Side-chain substitutions in a minibinder for a Saccharopolyspora anti-sigma factor antagonist

The starting design was a helical minibinder of 72 residues, which lay with its second and third helices against a largely helical face of its target, an anti-sigma factor antagonist from Saccharopolyspora. All structures were computer models, and the effects on binding were predicted by evaluating their interfaces, not measured.

Target sequence: MSFIPAPRTERGTDDHAPGALRLRTTSPAPGVVVLETAGILDMNSATNFADAVRAHLSAATATAVLDLSGLSFLSTHGAVVLLEAAHRALMRGVHLVLLSQNRVVDRLLEMLDVADRFTYATTVEEAVGPAGATVLR

Starting binder sequence: MDFKIEIKKLIKELKENVKKVKNPERKSFFIEVIKRLIKLLKKADEDDEEEIKEIIQFAKALLDMFMRSINN

The predicted pose of the binder on its target:
């Protein structure tokens, strides 16, 4: 699966980085942020992704939903960034949920035995529960 | 190549570098993930080359993340 490259970097020598990560943020309810992803999450896009997630892991965010269903590839660098995002969410009291109907992502997280580090949902509605209420832990 | 020696060297380097991490949030992250890496290695099937390759790449990705943090 191929996506329009995200404008993550401007290099004077090369503007055709294959499979650039594309990110889109929406807020379907107060305190809820959904970060949609498409393309490749790897070493080259990891910083841009980490910055985007970090911007939304604040005290004002109750639930952050990472929609990984559009990823065509996840590298081990990408998996490490996802793990750090989950750790940061925990430290800040943000309920982080992965939307992953994507075997490329799921298989890597299972292989690395870190799948249990994340909370999963199949839809945004499932991730946020009734009326977007925060689940206190 | 002897993957156990390579992985053990990577884990030793990770443990030494985590001592240099000043940000408490990042330090606790590295400590947790190093523990998970050690557990993963203990239960890994030594004959499963795909699994072993991913474990090595995971350790290298962790080390790379640390090195980029100190190269600001």
């Amino acid at each position: 699966m191929s996506f329009i490259p995200a404008p993550r970097t401007e290099r004077g020598t090369d503007d055709h980085a294959p499979g650039a990560l594309r990110l889109r943020t929406t807020s379907p309810a107060p305190g809820v942020v959904v970060l949609e992803t498409a393309g490749i999450l790897d070493m080259n896009s990891a910083t841009n992704f980490a910055d985007a997630v970090r911007a939304h892991l604040s005290a004002a965010t109750a639930t952050a939903v990472l929609d990984l269903s559009g990823l065509s590839f996840l590298s081990t660098h990408g998996a490490v960034v996802l793990l750090e995002a989950a750790h940061r969410a925990l430290m800040r009291g943000v309920h982080l949920v992965l939307l992953s109907q994507n075997r490329v992502v799921d298989r890597l997280l299972e292989m690395l035995d870190v799948a249990d580090r994340f909370t999963y949902a199949t839809t945004v509605e499932e991730a946020v529960g009734p009326a977007g209420a925060t689940v206190l832990r | 190549m002897d993957f156990k020696i390579e992985i053990k060297k990577l884990i030793k380097e990770l443990k030494e570098n985590v001592k240099k991490v000043k940000n408490p949030e990042r330090k606790s992250f590295f400590i947790e993930v190093i523990k998970r890496l050690i557990k993963l290695l203990k239960k890994a099937d030594e004959d499963d080359e795909e699994e072993i390759k991913e474990i090595i790449q995971f350790a290298k990705a962790l080390l790379d993340m640390f090195m980029r943090s100190i190269n600001n």

The binder's Phe29, Leu40, Phe58, Leu62 and Met65 covered a mostly nonpolar patch that included the target's Val80, Leu83 and Leu112. Around it, the binder's Glu25, Arg26 and Lys43 formed salt bridges, and its Ser28 and Asp64 hydrogen-bonded to target histidines. Each step was compared with the baseline, the best design up to that point.

1. E25K + D64E weakened the modelled interaction. The binder's Glu25 had paired with the target's Arg88 and Arg92, whereas Lys25 lay against target Met111 in a different binding orientation. Glu64 did not keep the hydrogen bond from Asp64 to target His77. Repulsion between lysine and the arginines may have displaced the binder, though the longer acid could also have contributed.

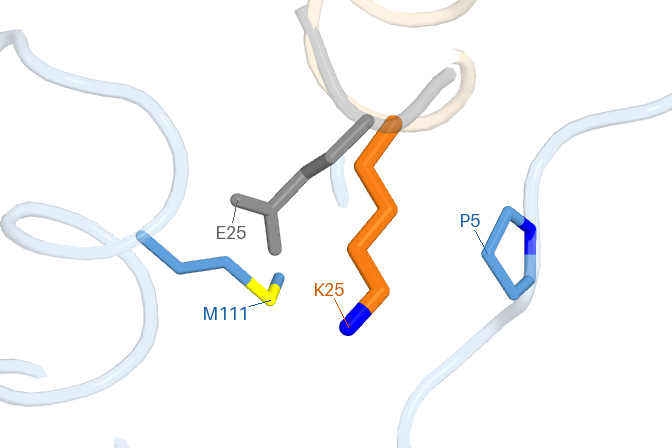
E25K near target Pro5 and Met111, with the old binder laid onto the new pose; the old side chain is gray, the new one orange and the target's residues blue. These views use one predicted model apiece and draw its polar contacts as dashes; the text goes by what most predictions agree on, which may be fewer bonds.

2. With R36Q + F58V, predicted affinity fell sharply. The binder's Arg36 had bonded to the target's Asp113 backbone and Asp116, while Phe58 had covered target Val80, Leu83 and Leu112. The variant could not be placed reliably, so its contacts were unknown. Valine was plausibly too small to fill the space left by the ring.

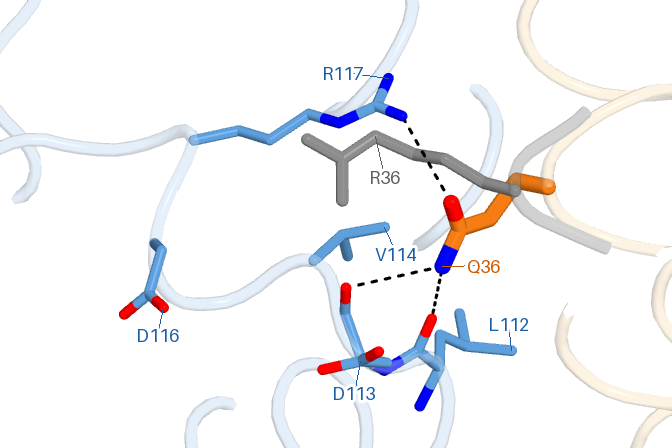
R36Q with target Asp113, Asp116 and Arg117.

3. R36M + K43G was expected to hurt binding badly. Met36 still touched the target's Arg117 but could not make arginine's polar bonds, and Gly43 gave up the salt bridge to target Asp113. The binder's Leu62 also left target Val80. Glycine may have loosened helix 2, but the two effects were not separated.

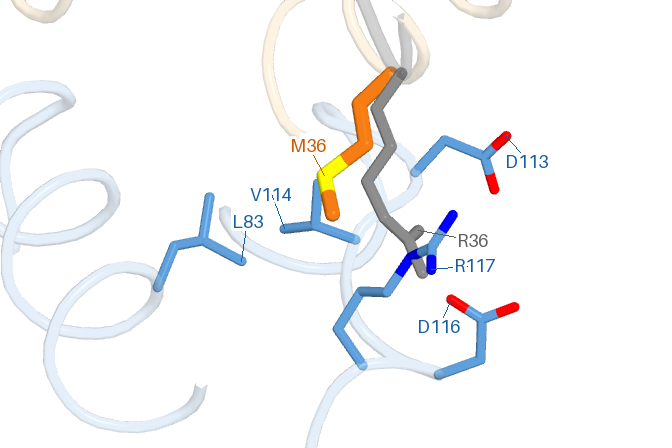
R36M with target Asp113, Val114, Asp116 and Arg117.

4. S28T alone lowered predicted affinity. Threonine kept serine's hydrogen bond to the target's His87, and the binder's Arg68 gained one to target Thr47, so the contacts did not explain the decline. One possibility is that a branched side chain suited this helical position less well.

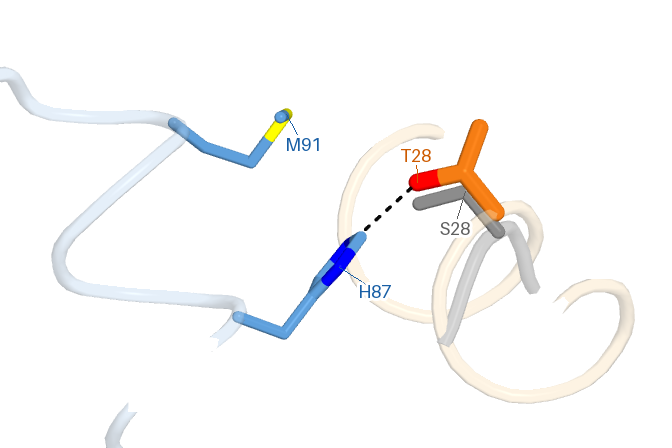
S28T with target His87 and Met91.

5. R36L + I56L strengthened the modelled interaction. Leu36 rested against the target's Val114, replacing an arginine that had made polar bonds but sat close to the like charge of target Arg117. The gain came even though the binder's Glu32 lost its salt bridge to Arg117. Position 56 made no lasting target contact with either residue, so nonpolar contact at 36 was the likelier cause, although leucine at 56 may have steadied helix 3. Both substitutions entered the baseline.

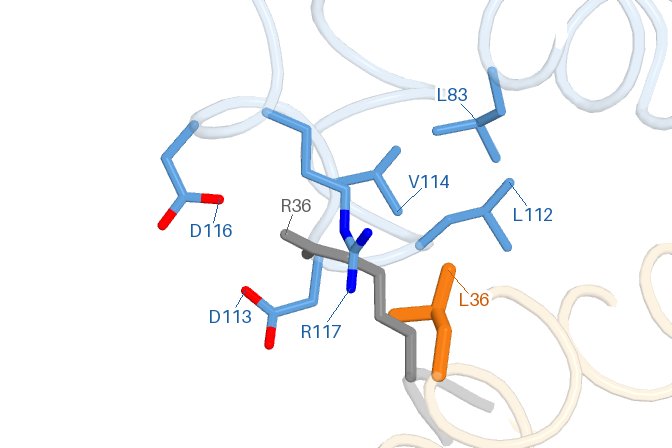
R36L with target Asp113, Val114, Asp116 and Arg117.

6. F29T + A61N caused a steep drop in predicted affinity. The binder's Phe29 had spanned the target's Val80, Leu83, Glu84 and His87, and Ala61 had nestled against target Thr76 and His77. No trustworthy arrangement emerged for the variant. Threonine may have left a cavity, asparagine may have crowded its neighbours, or both.

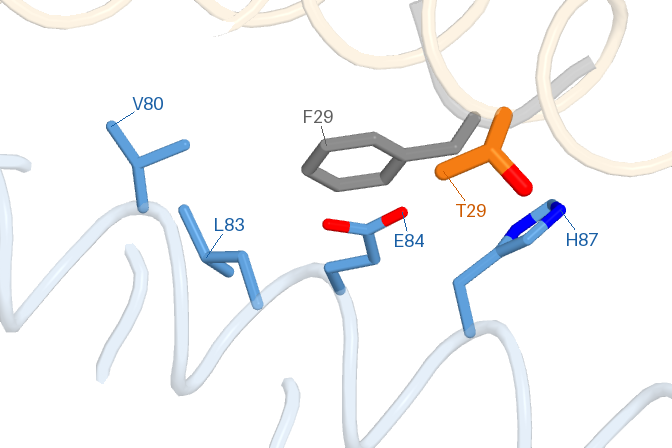
F29T with target Val80, Leu83, Glu84 and His87, the variant laid onto the earlier design's pose.

7. After E25R + K43E, the modelled interaction was much weaker. Both charge reversals removed salt bridges, from position 25 to the target's Arg88 and Arg92 and from position 43 to its Asp113. The binder sat differently, with Arg25 against target Met111 and Leu112 and Glu43 disengaged. As in step 1, a positive residue at 25 ended up away from the arginines, consistent with repulsion.

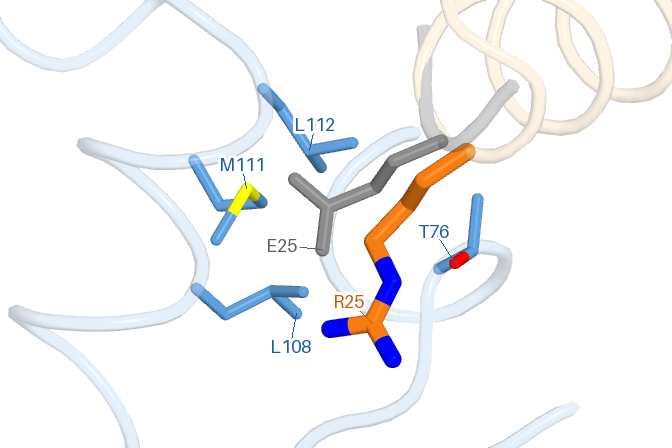
E25R with target Leu108, Met111 and Leu112, the old binder laid onto the new pose.

8. E25K + F58R was predicted to hurt severely. The model gave no dependable placement. In the baseline orientation, Lys25 would have faced the target's arginines and Arg58 would have brought a charge into the nonpolar patch, so either could have been responsible.

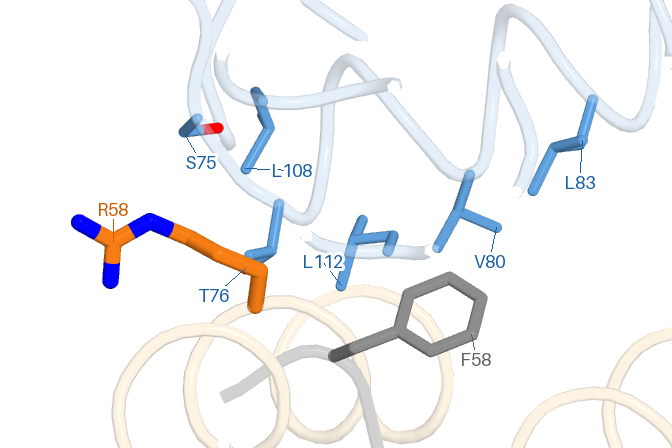
F58R with target Thr76, Val80, Leu83 and Leu112, the variant laid onto the earlier design's pose.

9. Predicted affinity fell a long way with F29W + A61G. The binder's position was again uncertain. Tryptophan may have been too bulky for the site between the target's Leu83 and His87, while glycine removed the methyl group facing target Thr76 and His77 and tends to destabilize helices.

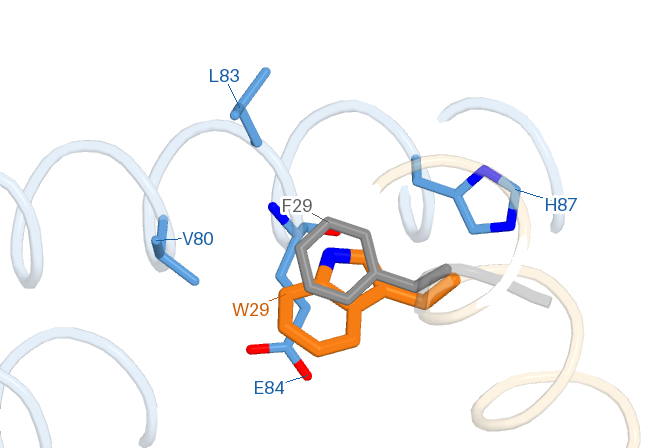
F29W with target Val80, Leu83, Glu84 and His87.

10. R26K + F58Y greatly weakened the modelled interaction, and left the binding orientation unresolved. Lysine retained the charge with which Arg26 had paired with the target's Glu84, but had less reach. Tyrosine added a hydroxyl that could be costly to bury among target Val80, Leu83 and Leu112. Neither explanation was tested alone.

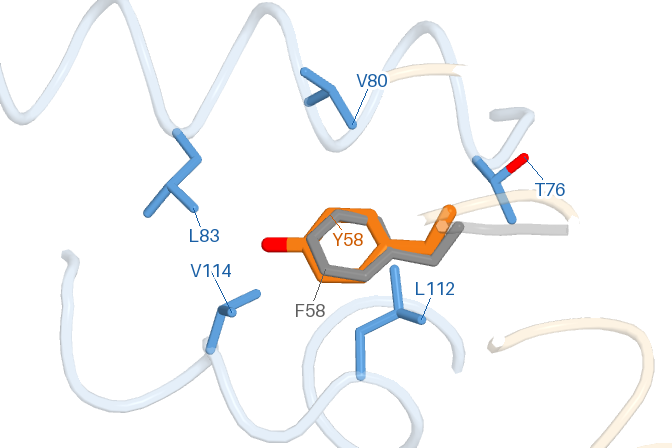
F58Y with target Thr76, Val80, Leu83 and Leu112.

11. F58M by itself was expected to hurt binding. Methionine reached the target's Val80 and Leu112 but, unlike phenylalanine, missed Thr76 and Leu83. Nearby, the binder's Gln57 and Asp64 lost hydrogen bonds to target Thr76 and His77, while Glu54 gained one to Thr76. A flexible nonpolar chain apparently replaced the broad ring only in part.

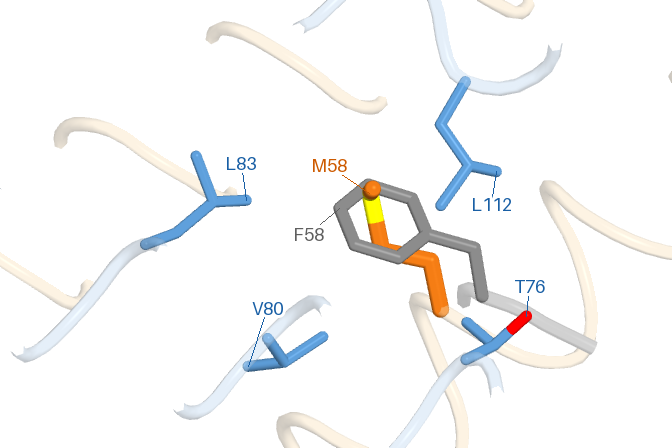
F58M with target Thr76, Val80, Leu83 and Leu112.

12. E54L raised predicted affinity. The glutamate had touched only the target's Met111, whereas leucine lay against Leu108, Met111 and Leu112. Farther along helix 3, Met65 reached target Ala46 and Arg68 hydrogen-bonded to the backbone of target Met43, though Gln57 lost some contact with Thr76. Exchanging a charge for a hydrocarbon beside a nonpolar surface probably accounted for the gain. Leu54 joined the baseline.

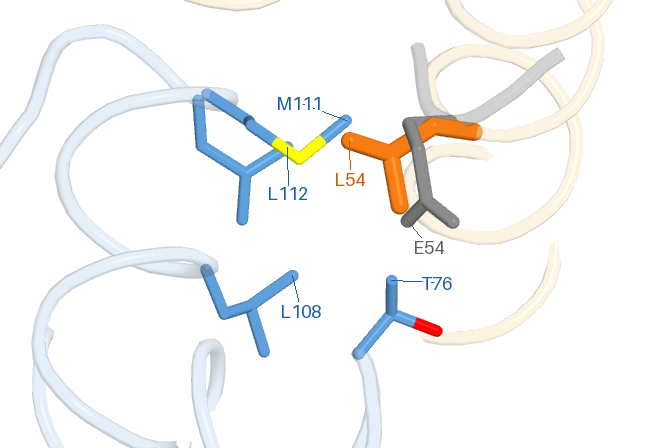
E54L with target Leu108, Met111 and Leu112.

13. E25V + L36K left predicted affinity about the same. Val25 kept the backbone hydrogen bond to the target's His87 and the contact with Met91, but lost the arginine salt bridges. Lys36 still touched target Val114 and paired with Asp113. It also sat near the like charge of Arg117, as the binder's Arg26 now did with target Arg88. Gains and losses may have cancelled, and the baseline kept Glu25 and Leu36.

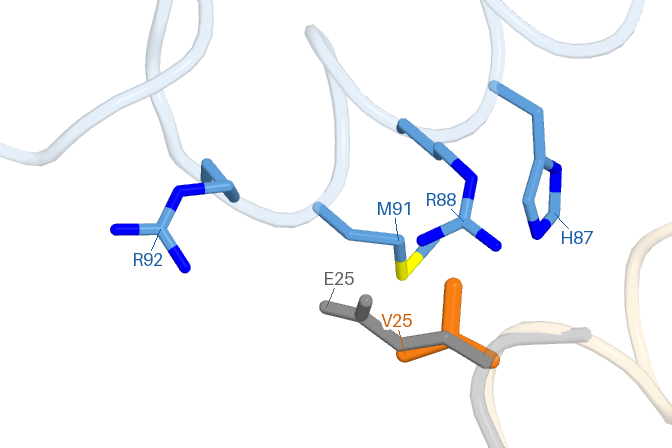
E25V with target His87, Arg88, Met91 and Arg92.

14. E6Q made no appreciable difference to the modelled interaction. Position 6 lay on the binder's first helix, and neither glutamate nor glutamine engaged the target there. The substitution was not retained.

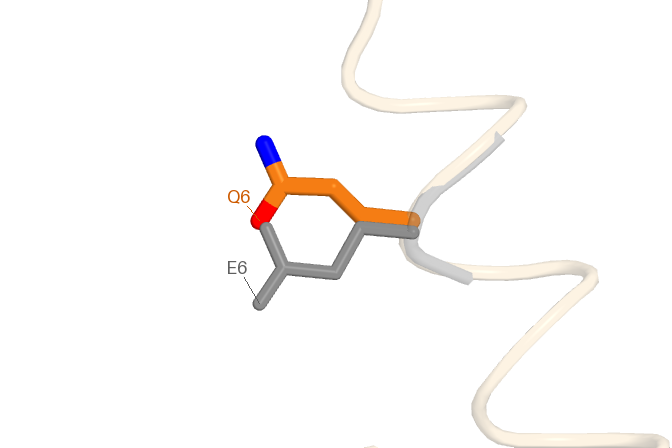
E6Q, with no target residue close enough to be drawn.

15. With F58L, predicted affinity fell. Leucine kept only the target's Leu112 among the ring's partners. The binder's Leu62 and Met65 also drew away from target Val80 and Ala46, respectively, and Gln57 lost its hydrogen bond to Thr76. Together with step 11, this suggested that the full ring helped seat helix 3.

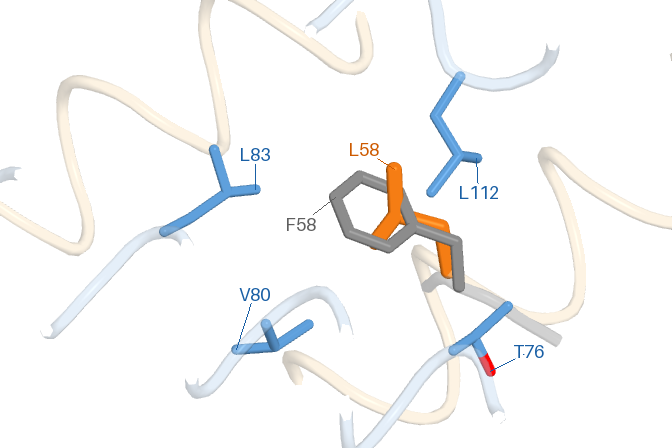
F58L with target Thr76, Val80, Leu83 and Leu112.

16. F29H + R68F made the modelled interaction far weaker. His29 kept most of phenylalanine's contacts but no longer reached the target's Val80. Phe68 touched target Thr47 but could not make arginine's hydrogen bonds to that residue and the Met43 backbone. A more polar ring in the centre and lost bonds at the edge could each have mattered.

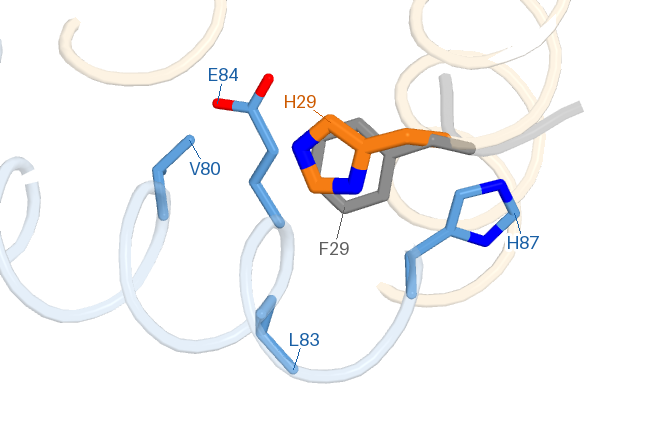
F29H with target Val80, Leu83, Glu84 and His87.

17. S28L + K39E was expected to hurt considerably. Leu28 lost serine's hydrogen bond to the target's His87, and Glu39 stayed clear of target Asp113, which Lys39 had only grazed. The binder shifted, breaking the links from its Glu25, Arg26 and Phe29 backbone to target Arg88, Glu84 and His87, respectively. Bulk at 28 or charge repulsion at 39 may have prompted the movement.

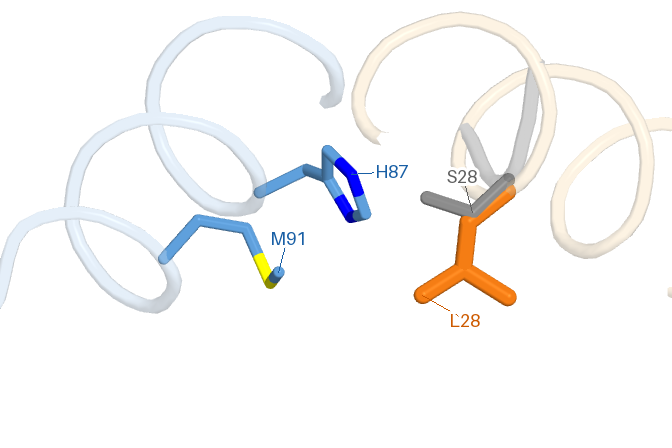
S28L with target His87 and Met91.

The best design was that of step 12, carrying R36L + E54L + I56L. Its predicted affinity was far above that of the start, and its interface was modelled with confidence.

Final binder sequence: MDFKIEIKKLIKELKENVKKVKNPERKSFFIEVIKLLIKLLKKADEDDEEEIKLILQFAKALLDMFMRSINN

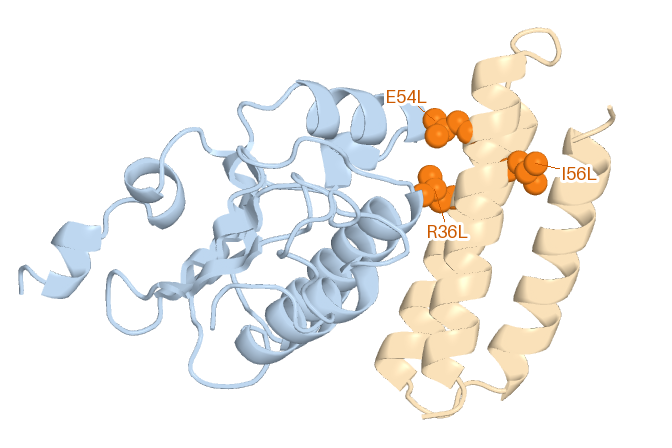
The final complex, with the target pale blue, the binder pale orange and the side chains that differ from the start as orange spheres.

The predictions favored a nonpolar centre built on the binder's Phe29 and Phe58, over the target's Val80 and Leu83. At 58, even methionine and leucine fell short. Every replacement at 29 also fared poorly, though always alongside another substitution. Leucine at 54, facing target Leu108, Met111 and Leu112, gave the clearest gain, and leucine at 36 probably helped by extending the patch to Val114.

At the rim, the models favored keeping serine at binder position 28 beside target His87 and, on the evidence of paired substitutions only, Arg26 for Glu84, Lys43 for Asp113, a small Ala61 and Asp64 by His77, and Arg68 for Met43 and Thr47. Position 25 suited glutamate and, with Lys36 present, tolerated valine. The changes to avoid appeared to be a positive charge facing target Arg88 and Arg92, glycine in the contact helices, a larger residue at 28, and any shrinking, enlarging or added polarity of the two central rings.